Minibinder swaps against a Bacteroidales methylated-DNA--protein-cysteine methyltransferase

The target is a methylated-DNA--protein-cysteine methyltransferase from Bacteroidales, a type of enzyme that repairs alkylated guanine in DNA. Its sequence, which may cover just one domain, is: MIYNAYMQSPVGWIWLQATDTHLCRANQVATPGKVTERDGSSPVLRNAIVQLEEYFAGKRTGFDLPLQQDGTSFQQKVWSELLRIPYGTTITYAELASRSGNPKACRAAGSANGRNNIFIIVPCHRVIQSSGKTGGYAYGTDMKQFLLDLEKAVAAE

The starting design is a minibinder of 93 residues: DLNMALANAHRFLYAESMREGIPDEILEILHRVIFKFGAGIGPDEFTEEEIAVLRSDRIRRLLKKVARRLKEKGKTDAGEFIEELLEEVAALQ

This is the structural model for those sequences.
């Protein structure tokens, strides 16, 4: 059974999707979709919403949620290594590739990172270019840069 | 650092808005105008809806509280940023 929820956040609307037992999706969307009364019965989605609210308020640095997303064995390894990146820190795509078992597969690790459907909770935003620069807009909707700045601000306390 | 000031402004606003039960559609507007203002887009370019929200007594009090909390936590640049937004909206009248 699939359940859906939408929540507001500093980075816009987040679409959450879960099975009876696992969170499968947390993505930014332009507008909230429709939900049913049955969607409101999901304890997985309710827990995910509470933890994301705490994250955006600067009161949570790690997540305790059952996660599931489909992918190749290499993708699964990449996503599991993302979960090991501490709050307020970053690694490069080359480091991600090395940790994921193939130090020569930097581009493939980047592709797997970009295919992550559980944003923030699986912290794909914590992987950056070797230059250290993200050429985002100083204005508006660059979610990755905002999440990094938020974590840095909280960690500096 | 402007990016740190914006991040602190947004997270304090988010936390205070949750405490006060600010509706999601209003919160969306508030985060949007803070991003616009940080990007150099002044209130003279905001929509009528955005201005109406910012002129509300409830929202003005909320933002003043957020600015005060930011300054109390040593985030003076973020607090001043919120105060400047409020001052520029007031100047439109």

The site on the target includes a strand and loop region around Gln8, Ser9, Pro10 and Trp13, a helical stretch carrying Glu53, Phe56 and Ala57, and another running from Phe146 to Val154, with Glu157 just beyond it. The binder's first helix lies against the helical stretches, while its second mainly meets the strand and loop region.

All structures here, and all judgments of whether a swap helps, hurts or preserves binding, are computed rather than measured. Each mutant is made from and compared with the working design, meaning the best one so far.

G40I against the working design: a large advantage to the working design in predicted binding. Binder Gly40 sits in a loop with no lasting target contact, and with isoleucine there the binder cannot be placed reliably on the target. The loop may need glycine's backbone freedom or small size, though no lost contact explains the result.

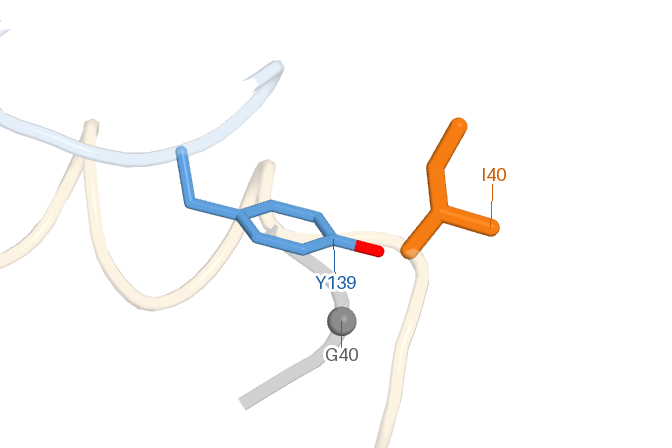
G40I laid onto the earlier design's pose, with the old side chain in gray, the new one in orange and target Tyr139 in blue. Throughout, dashed lines are the polar contacts of just the one model drawn; only those that persist from model to model count as bonds in the text.

Predicted affinity after E28M is essentially unchanged. Binder Glu28, on the second helix, rests against target Gln8 and hydrogen-bonds to target Trp13. Methionine keeps only the Gln8 contact, while binder Tyr14 gains a hydrogen bond to the Gln8 backbone. The loss and gain may offset each other, and Glu28 stays.

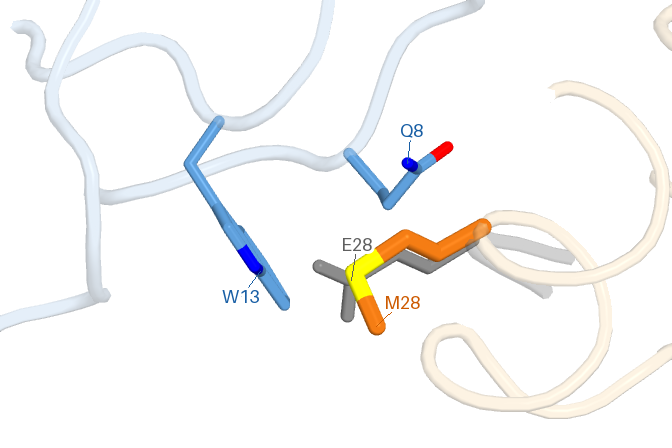
E28M beside target Gln8 and Trp13.

Relative to the working design, F35Y seems to leave modelled complex formation unaffected. On the binder's second helix, Phe35 lies against target Phe146. Tyrosine trades that contact for a hydrogen bond to the backbone of target Pro10, and binder Arg11 picks up target Ala57 and Gly58. The exchange appears roughly even and is not adopted.

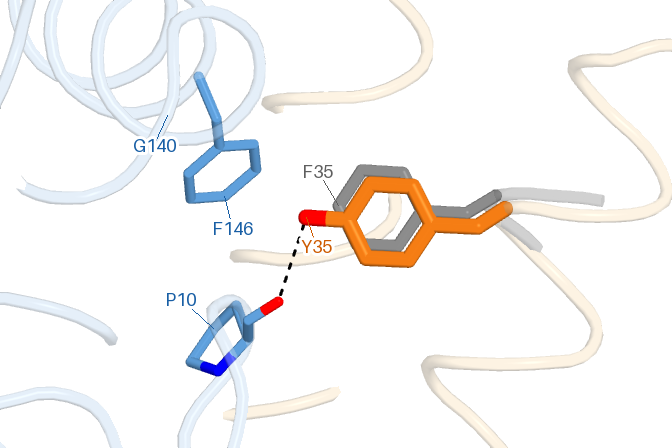
F35Y with target Pro10, Gly140 and Phe146.

Engineered into the working design, H31F loosens predicted binding. Binder His31, on the second helix, sits against target Pro10, and phenylalanine touches both Pro10 and Ser9. The contacts do not explain the decline, but they show that touching more of the target need not help. His31 is retained.

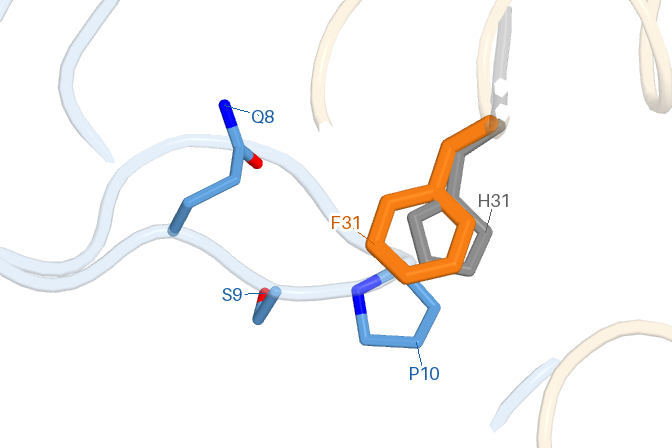
H31F next to target Gln8, Ser9 and Pro10.

Applied to this binder, M18Y is predicted to be detrimental to binding. Met18, on the binder's first helix, only grazes target Glu53, and tyrosine does no more. Elsewhere, binder Tyr14 gains a hydrogen bond to the target Gln8 backbone and binder Phe35 reaches target Thr141. The bulky ring may be awkward to accommodate despite these gains, and it is dropped.

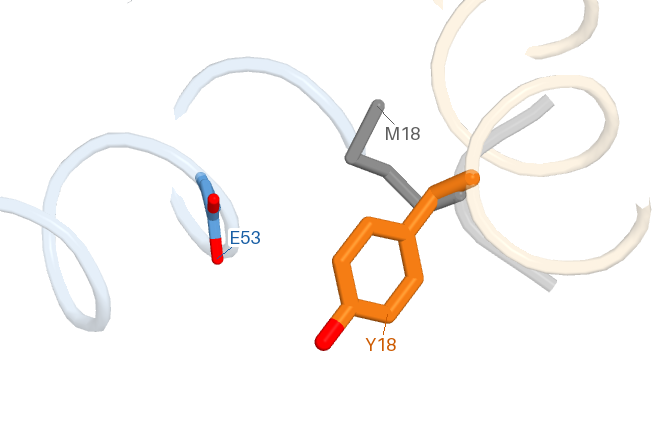
M18Y near target Glu53.

Swap in M4Y/F35Y and the binder is expected to bind much like the working design. Binder Met4, early in the first helix, contacts target Lys152 and Ala153, and tyrosine adds Asp149. Binder Tyr35 again gives up target Phe146 for the Pro10 backbone, now also touching Thr141, while binder Arg11 again reaches target Ala57 and Gly58. The wider footprint brings no evident benefit, so neither swap is kept.

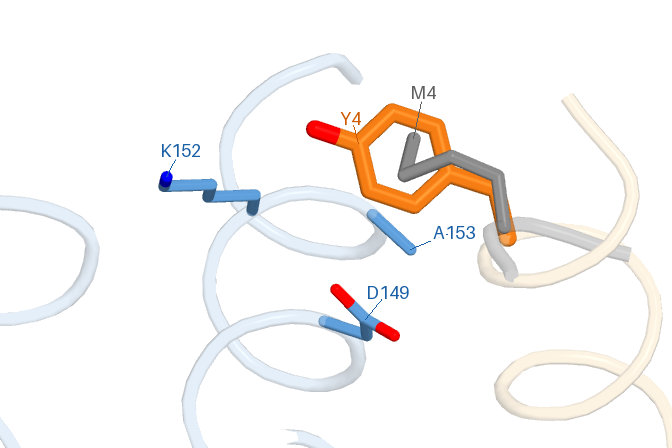
M4Y with target Asp149, Lys152 and Ala153.

N8L against the working design: predicted binding strongly favors the working design. Binder Asn8, on the first helix, just brushes target Ala153, and leucine makes fuller contact with it. Binder Arg11 gains target Ala57 and Gly58, but the salt bridge between binder Lys75, in a loop, and target Glu157 disappears. That charge pair may be worth more than the added nonpolar contact. Asn8 stays.

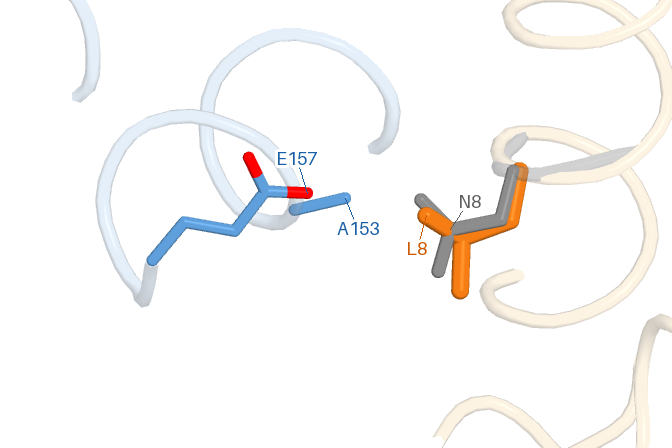
N8L beside target Ala153 and Glu157.

Computed affinity after H10A is improved. Binder His10, on the first helix, lies against target Phe146, and alanine keeps that contact with only a methyl group. Meanwhile binder His31 settles against target Ser9 and gains hydrogen bonds to Gln8 and the Ser9 backbone. Removing bulk plausibly lets the neighboring helix seat more closely. H10A joins the working design.

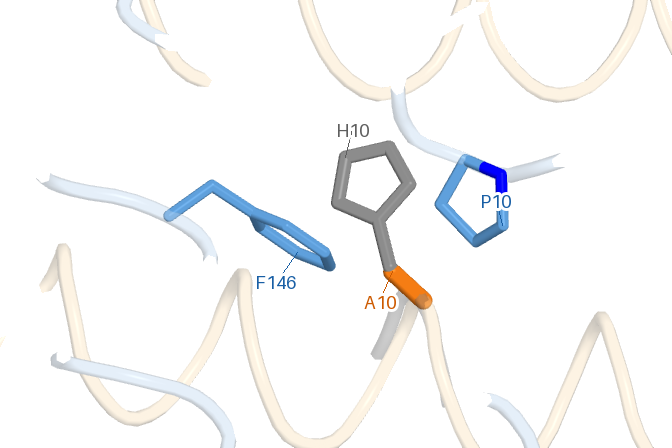
H10A with target Pro10 and Phe146.

Relative to the updated working design, N3V seems to strongly disfavor modelled complex formation. Binder Asn3, near the start of the first helix, skims target Gln145 and Asp149, whereas valine presses against Asp149. A branched, nonpolar side chain may crowd that carboxylate or shield it from water without offering a hydrogen bond. The swap is discarded.

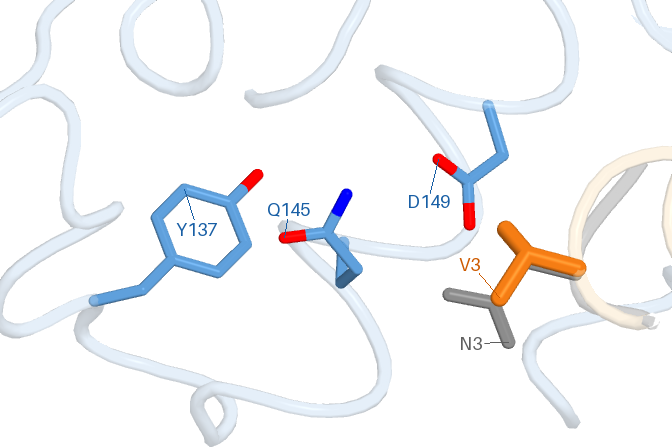
N3V near target Tyr137, Gln145 and Asp149.

Introduced into the working design, H31M/G38A preserves predicted binding. Methionine at binder position 31 keeps target Pro10 but loses the histidine's hydrogen bonds to Gln8 and Ser9. Binder position 38, also on the second helix, makes no consistent target contact as either glycine or alanine. Those hydrogen bonds look dispensable here, although G38A could be compensating. Neither swap is carried forward.

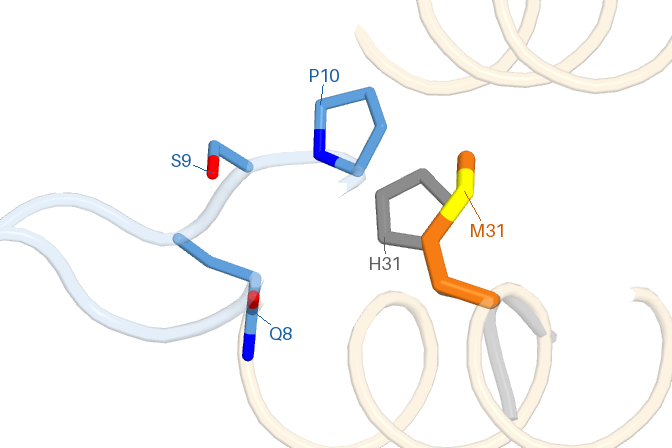
H31M beside target Gln8, Ser9 and Pro10.

Applied to the design that now carries Ala10, E28M is predicted to harm binding. Methionine again keeps target Gln8 and loses Trp13, but this time binder His31 also loses its hydrogen bond to Gln8, and binder Tyr14 gains nothing in return. This may be why a formerly neutral swap now has a cost. Glu28 remains.

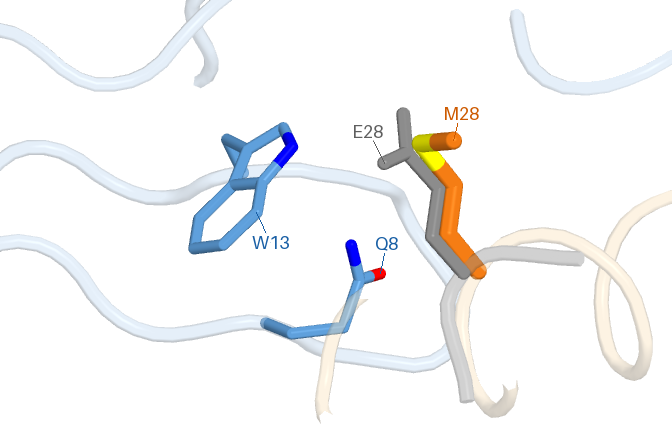
E28M with target Gln8 and Trp13.

Swap in R11L and the result is a far weaker predicted binder. Arg11, on the binder's first helix, lies along target Leu150 and Val154 and forms a salt bridge with Glu157. With leucine, no dependable bound arrangement emerges. Arginine probably suits this spot because it combines a long hydrocarbon stem with a charged tip, and leucine has neither the reach nor the charge. Arg11 stays.

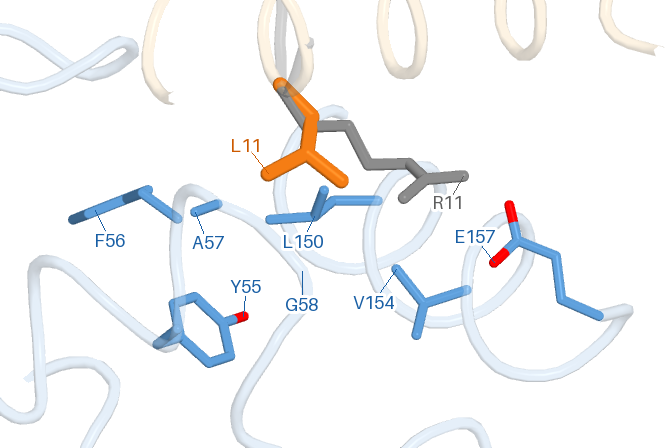
R11L laid onto the earlier design's pose, among target residues including Ala57, Leu150, Val154 and Glu157.

M18L/F35H against the working design: advantage to the mutant in predicted binding. Binder Leu18 rests on target Glu53, as Met18 does in this background. Binder His35 hydrogen-bonds to the target Pro10 backbone while holding on to Phe146, a combination tyrosine did not achieve in the earlier mutants. Binder Tyr14 loses target Ala57. The compact polar ring is an appealing explanation, but neither swap is tested alone, so the credit cannot be divided. Both enter the working design.

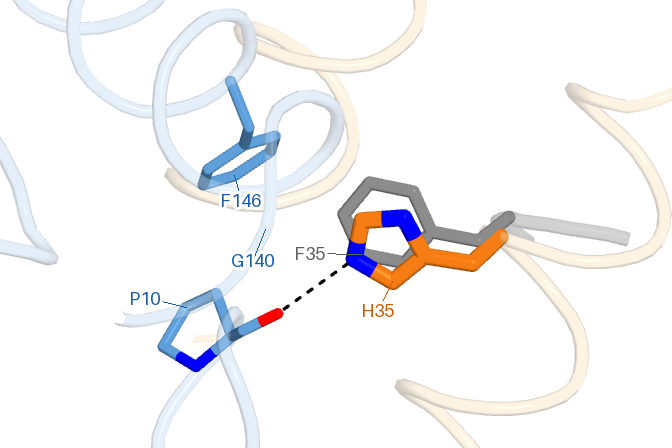
F35H with target Pro10, Gly140 and Phe146.

Predicted affinity after N3G/M4I is improved. Binder Gly3 has only a glancing contact with target Asp149, and binder Ile4 covers the same target Asp149, Lys152 and Ala153 as the methionine it replaces. The new contacts lie farther along the helix, where binder Leu6 meets target Phe146 and binder Arg11 meets target Ala57. The pair may let the first helix settle better, and both swaps are kept, with their separate effects unknown.

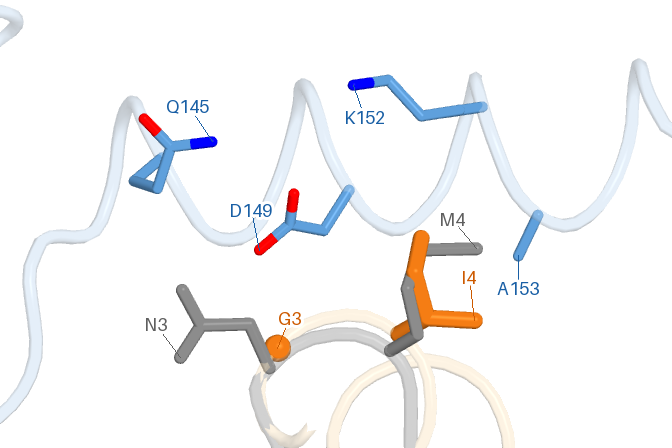
N3G/M4I beside target Gln145, Asp149, Lys152 and Ala153.

Relative to the working design, D24L/H31T seems to strongly disfavor computed complex formation. Binder Asp24, on the second helix, touches target Gln8 and Trp13, and leucine keeps only Trp13. Binder Thr31 keeps target Pro10 but loses Gln8 and Ser9. Binder Tyr14 picks up Ser9 and a hydrogen bond to the Gln8 backbone, while binder Arg11 and Lys75 lose their packing against target Ala57 and Glu157, respectively. Loosening both positions around Gln8 may shift the whole binder, but neither swap can be blamed alone. Both are dropped.

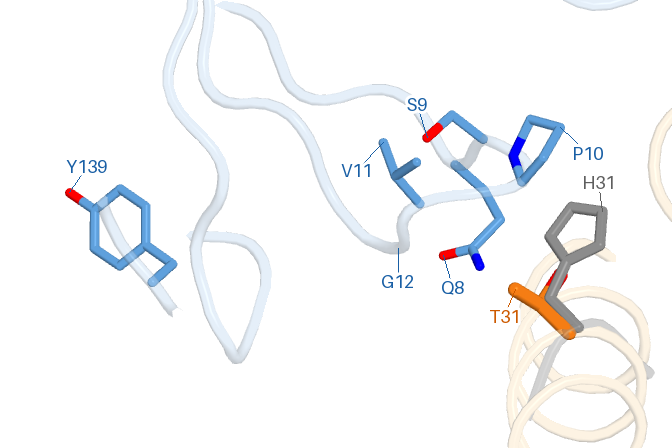
H31T with target Gln8 through Gly12 and Tyr139.

Engineered into the working design, H31F/V33T preserves predicted binding. Binder Phe31 lies against target Ser9 and Pro10 without the histidine's hydrogen bonds, and binder Tyr14 regains target Ala57. Binder position 33, on the second helix, has no stable target contact before or after. H31F alone was unfavorable in the starting design, so either V33T or the intervening swaps may absorb its cost. The working design stands.

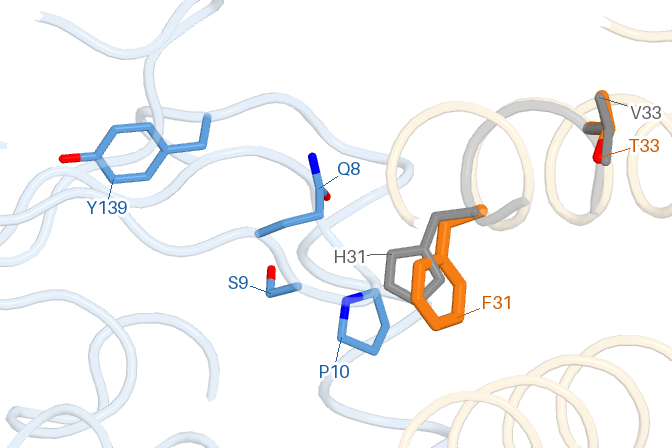
H31F/V33T with target Gln8, Ser9, Pro10 and Tyr139.

The best design overall carries N3G/M4I/H10A/M18L/F35H. It is predicted to bind far better than the starting design, and its interface is modelled with confidence. Its sequence is: DLGIALANAARFLYAESLREGIPDEILEILHRVIHKFGAGIGPDEFTEEEIAVLRSDRIRRLLKKVARRLKEKGKTDAGEFIEELLEEVAALQ

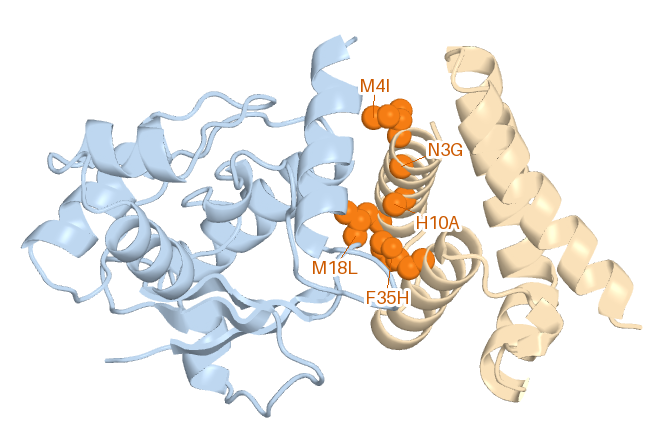
The whole final complex, with the target in pale blue, the binder in pale orange and the side chains that differ from the start as orange spheres.

Against this target, the predictions favor a first helix with compact side chains facing the target's Phe146 to Ala153 stretch. Binder Ile4, Leu6, Ala7 and Ala10 make these contacts, and Ala10 is the only gain traced to a single swap. Binder Tyr14 spans target Pro10, Glu53 and Phe56, though no replacement for it is tested. Glycine at binder position 3 and leucine at 18 are favored along with their partner swaps. Target Glu157 appears to want positive charge, supplied by binder Arg11 and Lys75, with the arginine also covering target Leu150 and Val154.

On the second helix, the predictions favor polar side chains that can also pack: binder Asp24 and Glu28 at target Gln8 and Trp13, binder His31 along target Gln8 to Pro10, and binder His35 between target Phe146 and the Pro10 backbone. Position 31 tolerates methionine or phenylalanine in some combinations, without gain. The binder changes they disfavor most are valine at 3, leucine at 8 or 11, isoleucine in place of loop Gly40, and the D24L/H31T pair. Tyrosine at 18 is also best avoided, as is methionine at 28 once Ala10 is present.